# Side-chain edits in a minibinder against ArsR

The target is the archaeal arsenical resistance operon repressor ArsR.

Target sequence: MTQKSVSDLRIKILSALSDPTRLELLEYLSGGERCVCEILPAFQRSQSTISKHLNILYEADILERKIDGKRTVYRIKDPQVFDLIRTVDSLALKQISQLAEAGRILEKSLYNRS

Starting minibinder: MTQLEFVRELIRIGRELHRHKNDPRRFREAMDELFRLRQQLAAVFPSEEKRELIKLLFRLFVLASRVGVDEDFNARLALAQVLERAAQ

Modelled complex:
Amino acid sequence: MTQKSVSDLRIKILSALSDPTRLELLEYLSGGERCVCEILPAFQRSQSTISKHLNILYEADILERKIDGKRTVYRIKDPQVFDLIRTVDSLALKQISQLAEAGRILEKSLYNRS
Amino acid sequence: MTQLEFVRELIRIGRELHRHKNDPRRFREAMDELFRLRQQLAAVFPSEEKRELIKLLFRLFVLASRVGVDEDFNARLALAQVLERAAQ
Repeated sequence: MTQKSVSDLRIKILSALSDPTRLELLEYLSGGERCVCEILPAFQRSQSTISKHLNILYEADILERKIDGKRTVYRIKDPQVFDLIRTVDSLALKQISQLAEAGRILEKSLYNRS
Repeated sequence: MTQLEFVRELIRIGRELHRHKNDPRRFREAMDELFRLRQQLAAVFPSEEKRELIKLLFRLFVLASRVGVDEDFNARLALAQVLERAAQ
């Protein structure tokens, strides 16, 4: 038996998070579980697109779902996923802040030359 | 609604998310307000670049309320206030 199953799980989780709509879905679901009936009108995407994204998150074990009569309800399975997203956002924000700081320094340098 | 009014509403809702981070009912209500405001984003901000910055701010407020401490929220609020001034 190989170690491929452990590596596959890490990639599956990271791949599931690598989409702006899926990150937005996770933001929405951070307020608690939602039925598909609530999710669809909150997003300006087609039903087929939203359903595909929800299934990707479910298959990566980031979301749980249950069938309640004719409703499908999604929820965050483990809120630890937000710690991961926060770390990624922190790295991205540092890059934005570094670029903004460099721009201010350059702007100040140009004013001082005149 | 103006871009300034939009950003001010975003900041107000961000504060509500933070204030109620341990109150599931009120946190959910603030999340509903946030996503209703988000539906106006394309009409208020025609620039794709500005829209992407606003979407990043939405995520940062939500995450600061879920995983952050008060220091993280203050940093996010300061960024939102910079965006508020830029929208003027």

All structures and binding effects here are computed, and none has been tested by experiment.

1. Compared with the starting design, our baseline, the F35I mutant shows a predicted loss of affinity. Phe35, on binder helix 2, rests against the target's Glu27, Tyr28 and Phe43. The mutant has no reliable modeled pose, so its contacts are unknown, but a shorter, branched isoleucine probably cannot replace a flat ring among these aromatic neighbors. Phe35 stays.

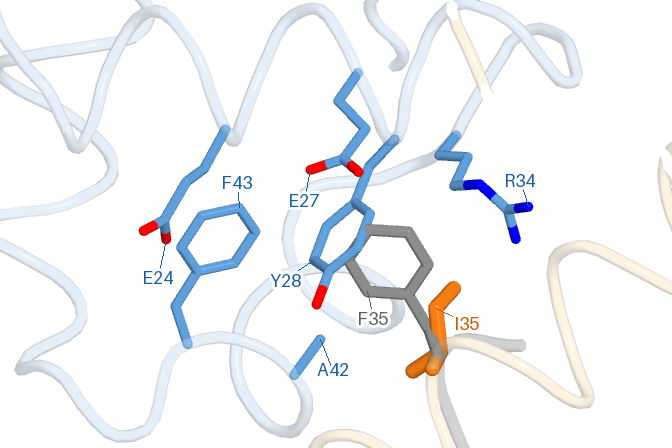
F35I near target Glu27, Tyr28 and Phe43, with the old side chain in gray, the new one in orange and target residues in blue. Throughout, dashed lines are the polar contacts of just the one model drawn; the discussion ignores those that don't recur across predictions.

2. In terms of predicted binding, R66S leaves the binder about level with the baseline. Arg66, on binder helix 3, touches target Ser30 and hydrogen-bonds to its backbone, whereas serine makes no lasting contact. The salt bridge from binder Asp72 to target Arg86 also disappears, suggesting that neither link is essential. The edit is not kept.

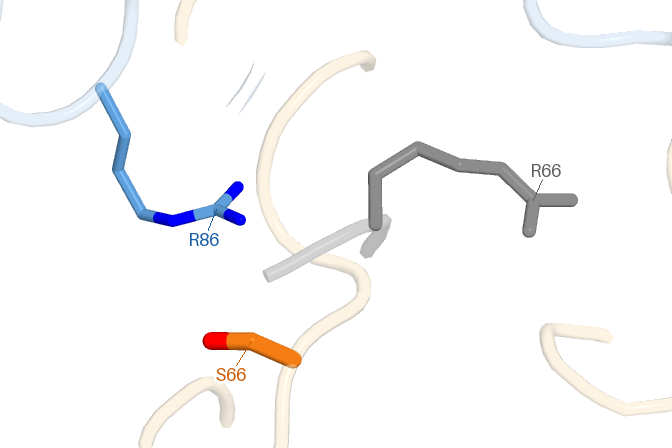
R66S with target Arg86, the old binder overlaid on the new pose.

3. Here D32W, L60Q and R76Y together sharply lower predicted binding. In the baseline, binder Asp32 forms a salt bridge with target Arg34, binder Leu60 lies against target Asp89 and Leu93, and binder Arg76 grazes that same leucine. The mutant cannot be placed with confidence. Losing a charge pair and making a hydrophobic contact polar could both hurt, but the effects cannot be separated. The baseline stands.

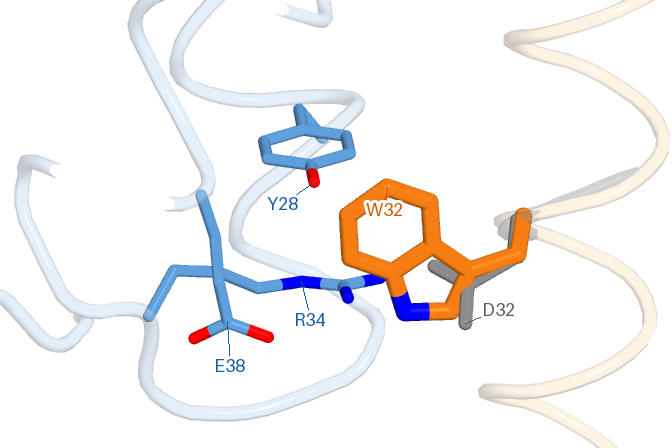
D32W near target Tyr28, Arg34 and Glu38, with the mutant overlaid on the earlier design's pose.

4. Relative to the baseline, the mutant carrying M31V, F58M and V69H shows a gain in predicted affinity. On binder helix 2, Val31 sits against target Tyr28, as methionine did. Binder positions 58, on helix 3, and 69, in a loop, have no consistent target contact before or after. Elsewhere, binder Arg28 and Phe35 pick up target Gly31 and Glu24, respectively, while binder Arg66 loses its hydrogen bond to target Ser30. The helices may settle a little differently, though no single edit can take the credit. This mutant becomes the baseline.

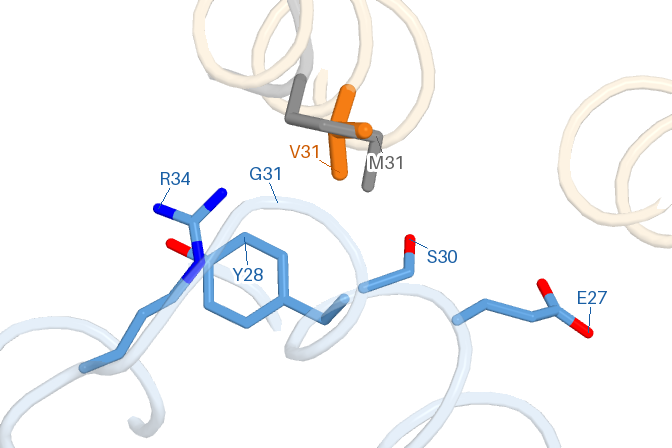
M31V among target Glu27, Tyr28, Ser30, Gly31 and Arg34.

5. As a partner for ArsR, the L63R mutant is predicted to be inferior to the baseline. Leu63, on binder helix 3, nestles against target Phe82, Ile85 and Arg86. Arginine keeps Ile85 and forms salt bridges with target Glu27 and Asp89, but gives up Phe82 and Arg86. Binder Leu56 and Arg59 also lose their packing against Asp89. The new charge pairs apparently fail to repay the lost packing, and the edit is dropped.

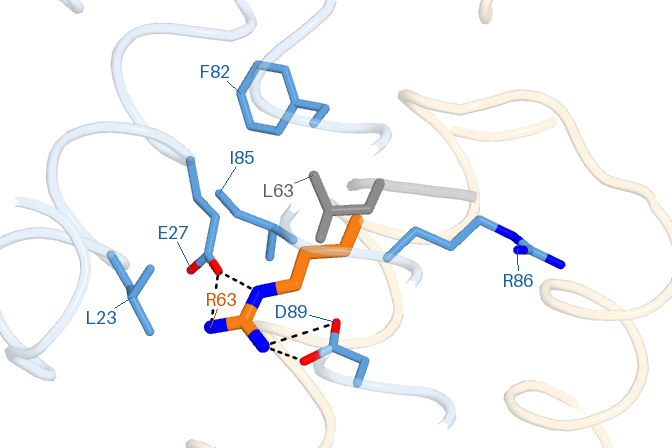
L63R with target Glu27, Phe82, Ile85, Arg86 and Asp89.

6. Here F27N keeps predicted binding roughly steady. Phe27, on binder helix 2, lies over target Gly31, while asparagine only brushes that residue and neighboring Ser30. Binder Gln39 gains a contact with target Gln44, which might offset the missing ring. The baseline keeps Phe27.

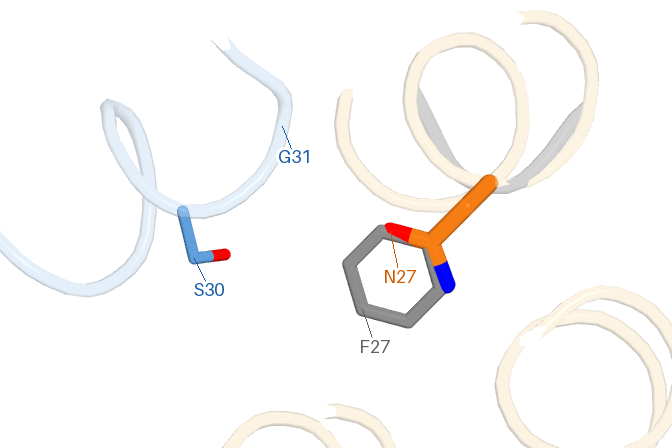
F27N beside target Ser30 and Gly31.

7. Against the baseline, the mutant with F27L, R28P and L63H shows a large loss of predicted affinity and is set aside. No dependable pose emerges. Arg28, on binder helix 2, normally forms a salt bridge with target Glu38 and a hydrogen bond to the backbone of target Glu33. Proline can do neither and tends to disrupt helices. The other edits remove the ring beside target Gly31 and bring a more polar side chain to target Phe82 and Ile85, so the blame may be shared.

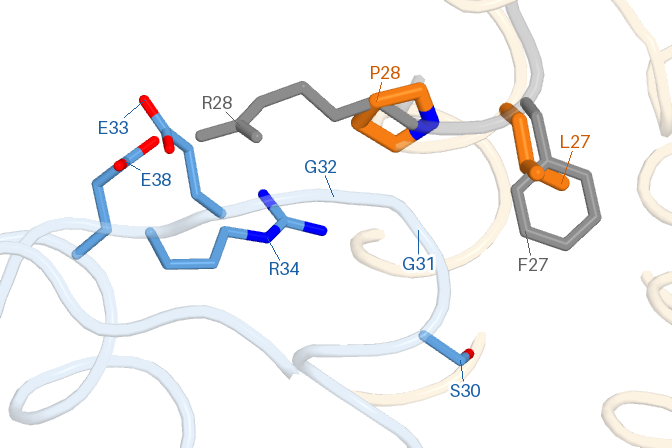
R28P and F27L along target Ser30 through Arg34, with Glu38.

8. For binding the target, F35Y, K55Q and R59K are expected to make the binder far inferior to the baseline. The edits look conservative, yet the mutant finds no convincing pose. Tyrosine adds a hydroxyl that may not fit beside target Tyr28 and Phe43. On binder helix 3, Arg59 bridges target Glu27 and Asp89 with a broad charged tip that lysine lacks, while binder Lys55 only skims target Glu24. Which edit matters most is unresolved, and none is kept.

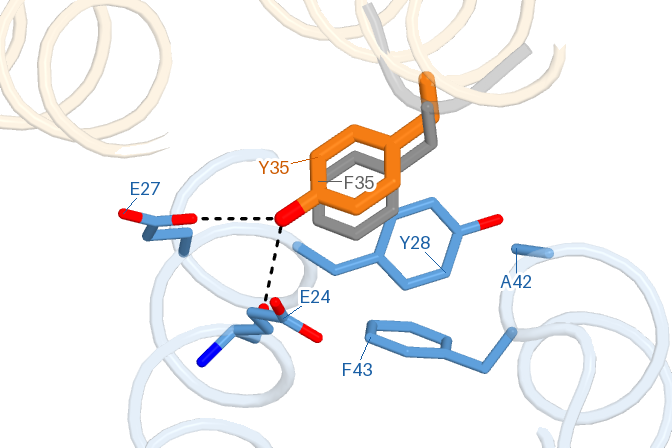
F35Y among target Glu24, Glu27, Tyr28, Ala42 and Phe43.

9. Here K55N, R59M and R76Q lower predicted binding. Binder Asn55 gains a hydrogen bond to target Glu24, and binder position 76 trades a hydrogen bond to target Ser90 for contact with target Leu93. Binder Met59 touches target Glu24 and Glu27 but cannot reproduce arginine's salt bridges to Glu27 and Asp89. Removing a positive charge from this acidic patch is a plausible cause, although it is not isolated. The baseline is unchanged.

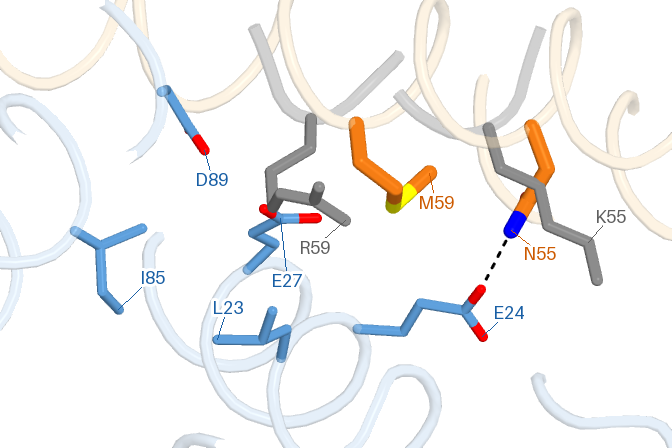
R59M and K55N with target Leu23, Glu24, Glu27, Ile85 and Asp89.

10. Compared with the baseline, the binder carrying F27N, R28E and F35S shows a steep drop in predicted affinity. Its placement on the target is uncertain. Since F27N alone makes little difference, suspicion falls on the other edits: binder Glu28 would face target Glu38 with a like charge, and binder Ser35 is probably too small to cover target Tyr28 and Phe43. The edits are discarded.

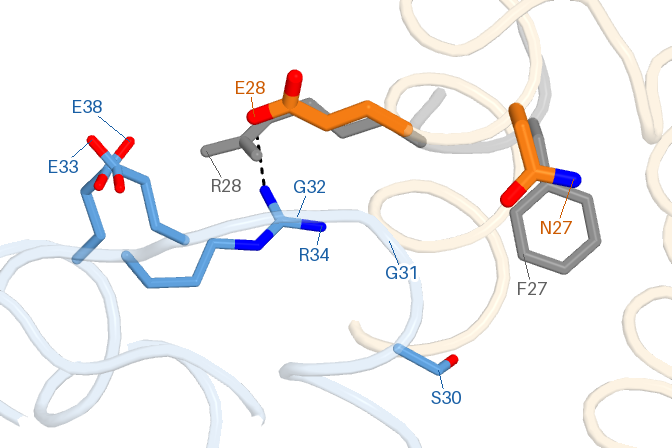
R28E and F27N near target Ser30, Gly31, Glu33, Arg34 and Glu38.

11. In modeled binding, R28E, F35N and L60Y leave the binder far behind the baseline, with no trustworthy pose. The charge reversal near target Glu38 again comes with a polar replacement for binder Phe35. Tyrosine at binder position 60 may also crowd target Asp89 and Leu93. Any of these could contribute, and none carries forward.

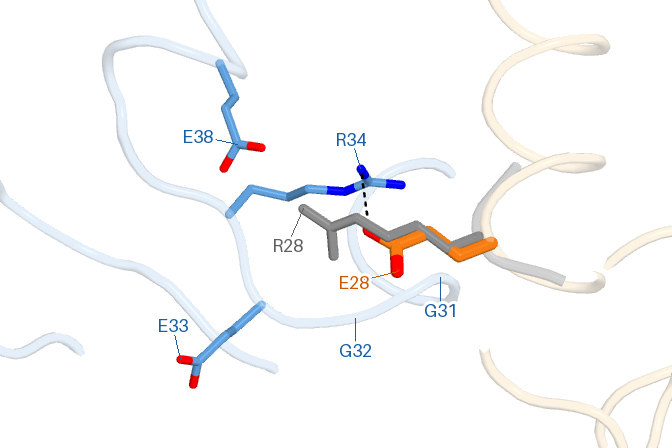
R28E beside target Gly31, Gly32, Glu33, Arg34 and Glu38.

12. Here F35L, Q39H and R59E greatly lower predicted binding, so the baseline holds. With no credible pose, only the old contacts offer clues. Leucine keeps binder position 35 hydrophobic but removes its ring, and histidine may not preserve the hydrogen bond from binder Gln39 to the backbone of target Pro41. Glutamate at binder position 59 would put a negative charge near target Glu27 and Asp89, where repulsion is likely.

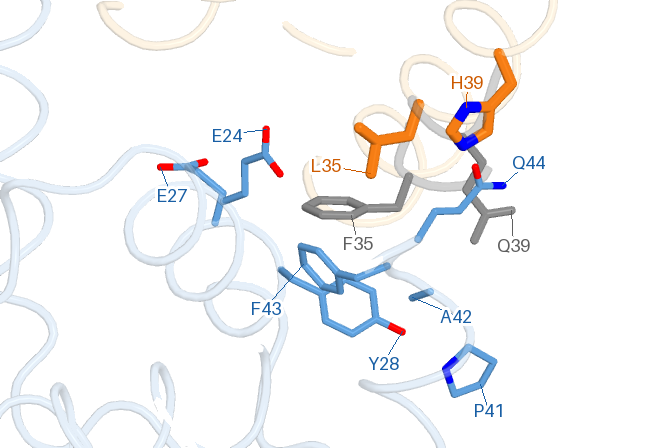
F35L and Q39H with target Tyr28, Pro41, Phe43 and Gln44.

13. Next to the baseline, the R28Q mutant shows a loss of computed affinity. Glutamine still lies against target Gly31 and Arg34 and still hydrogen-bonds to the backbone of target Glu33. What goes is the salt bridge to target Glu38, along with the like-charge pairing with Arg34. This single edit suggests that the attraction is worth more than the repulsion costs. The binder keeps Arg28.

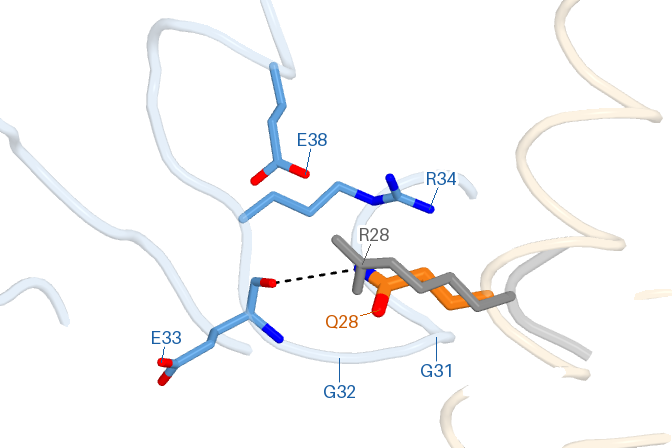
R28Q with target Gly31, Glu33, Arg34 and Glu38.

14. In terms of predicted binding, R76A makes the binder far superior to the baseline. Arg76, on binder helix 4, hydrogen-bonds to target Ser90, whereas alanine has no persistent contact, and binder Leu79 also loses touch with target Leu93. These losses do not explain the gain. Alanine may stabilize the helix or spare the cost of fitting a long, charged side chain at the interface's edge. This mutant becomes the baseline.

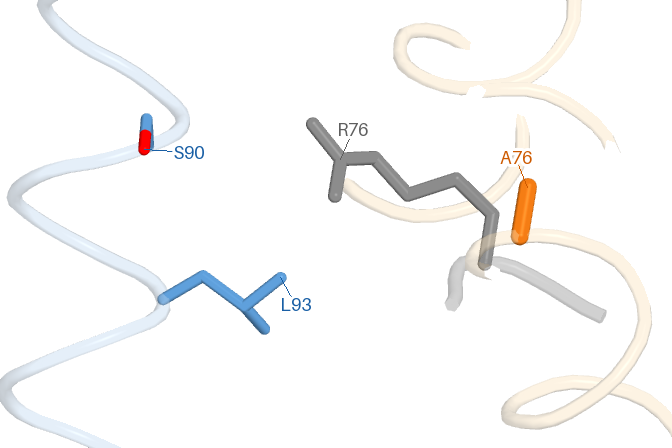
R76A near target Ser90 and Leu93.

15. Here Q39D, R59K and D72W strongly reduce predicted binding and leave the pose unresolved. Aspartate may be too short to replace binder Gln39 at the backbone of target Pro41 and Ala42. Lysine may span target Glu27 and Asp89 less well than arginine, and tryptophan removes the salt bridge from binder Asp72 to target Arg86. The individual costs are unknown, and the baseline stays.

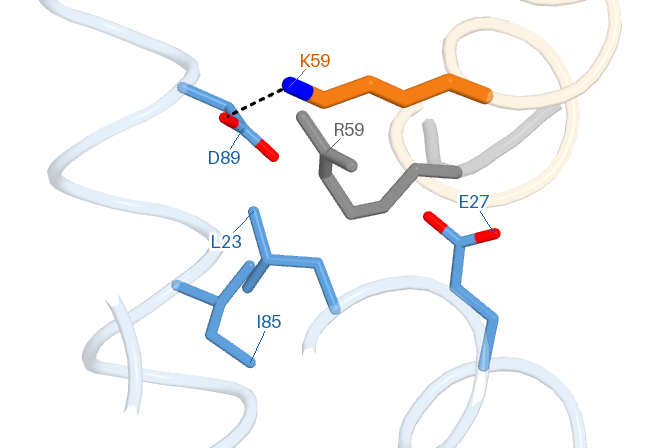
R59K among target Leu23, Glu27, Ile85 and Asp89.

16. Compared with the baseline, the L63F mutant shows a predicted gain in affinity. Phenylalanine retains leucine's contacts with target Phe82, Ile85 and Arg86 and extends to target Leu26 and Glu27. Binder Leu56 also gains target Ala92 and Leu93. Some contacts go, including the salt bridge from binder Arg59 to target Glu27, but fuller packing seems to outweigh them. Taken with L63R, this suggests that the site favors nonpolar bulk. L63F joins the baseline.

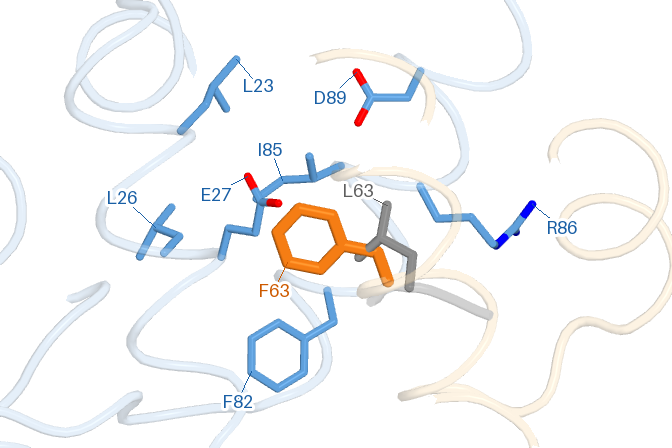
L63F with target Leu26, Glu27, Phe82, Ile85 and Arg86.

17. As an ArsR binder, the F27L mutant is expected to be inferior to the baseline. Binder Phe27 now covers target Ser30 and Gly31, while leucine hardly reaches Ser30. Contacts shift elsewhere too: target Arg86 loses binder Phe63 and Ala64 but gains binder Val67. Because F27N is about neutral on an earlier baseline, losing the ring is not a sufficient explanation, and the wider rearrangement may matter. Phe27 stays.

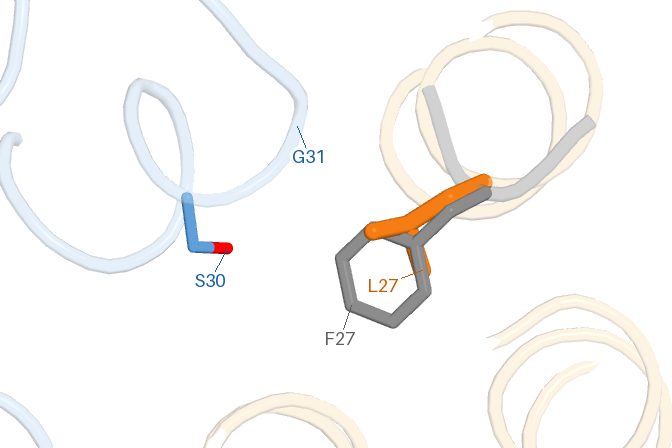
F27L beside target Ser30 and Gly31.

18. Here A64S leaves computed binding essentially steady. On binder helix 3, both alanine and serine touch target Arg86. The added hydroxyl appears to be tolerated without finding a new partner, and the baseline retains alanine.

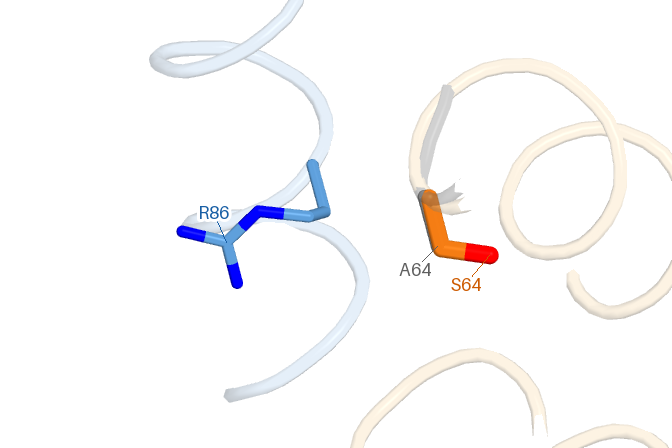
A64S next to target Arg86.

19. Relative to the baseline, the R66L mutant shows little change in predicted affinity. Leucine keeps arginine's contact with target Phe82 but loses the hydrogen bond to the backbone of target Ser30, and binder Phe63 slips off target Leu26. As with R66S, that hydrogen bond looks dispensable. The edit is not carried forward.

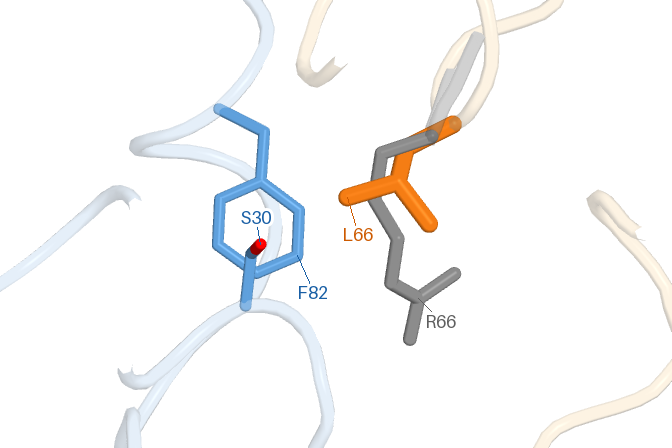
R66L with target Ser30 and Phe82.

The best design overall is mutant 16, which carries M31V, F58M, L63F, V69H and R76A. It is predicted to bind far better than the start, with a confidently modeled interface.

Final sequence: MTQLEFVRELIRIGRELHRHKNDPRRFREAVDELFRLRQQLAAVFPSEEKRELIKLLMRLFVFASRVGHDEDFNAALALAQVLERAAQ

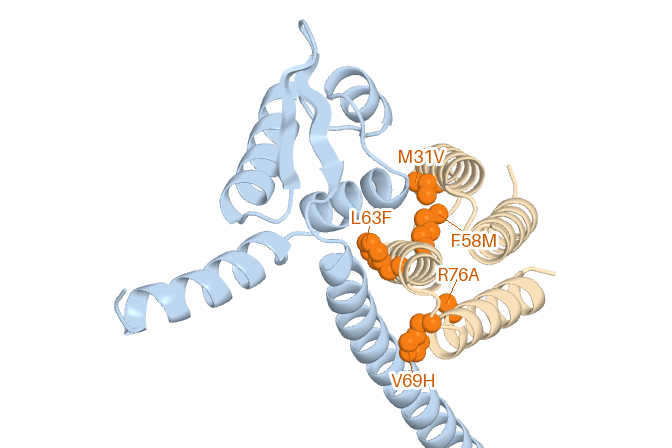
The final complex, with the target in pale blue, the binder in pale orange and the side chains that differ from the start as orange spheres.

So what does ArsR want from a binder? The predictions favor aromatic side chains at the heart of binder helices 2 and 3: Phe35 against target Tyr28 and Phe43, and Phe63 against target Leu26, Phe82 and Ile85. Smaller hydrophobic residues extend this surface, with binder Val31 on target Tyr28 and binder Leu56 and Leu60 on target Leu93.

Around that packing, the models favor complementary charges. The clearest case is binder Arg28 with target Glu38. Binder Arg59, paired with target Asp89, also looks worth keeping, although it is only ever replaced alongside other edits. The final model adds salt bridges from binder Arg38 to target Glu24 and Glu27, and from binder Asp32 and Asp72 to target Arg34 and Arg86, respectively. Their separate value is less certain, as is that of binder Gln39's hydrogen bond to the target backbone.

At the binder's edges, the predictions strongly prefer alanine to arginine at 76, and tolerate serine at 64 and serine or leucine at 66. They argue against leucine at 27, removing the positive charge at 28, replacing phenylalanine at 35, and putting arginine at 63, even though it makes new salt bridges there.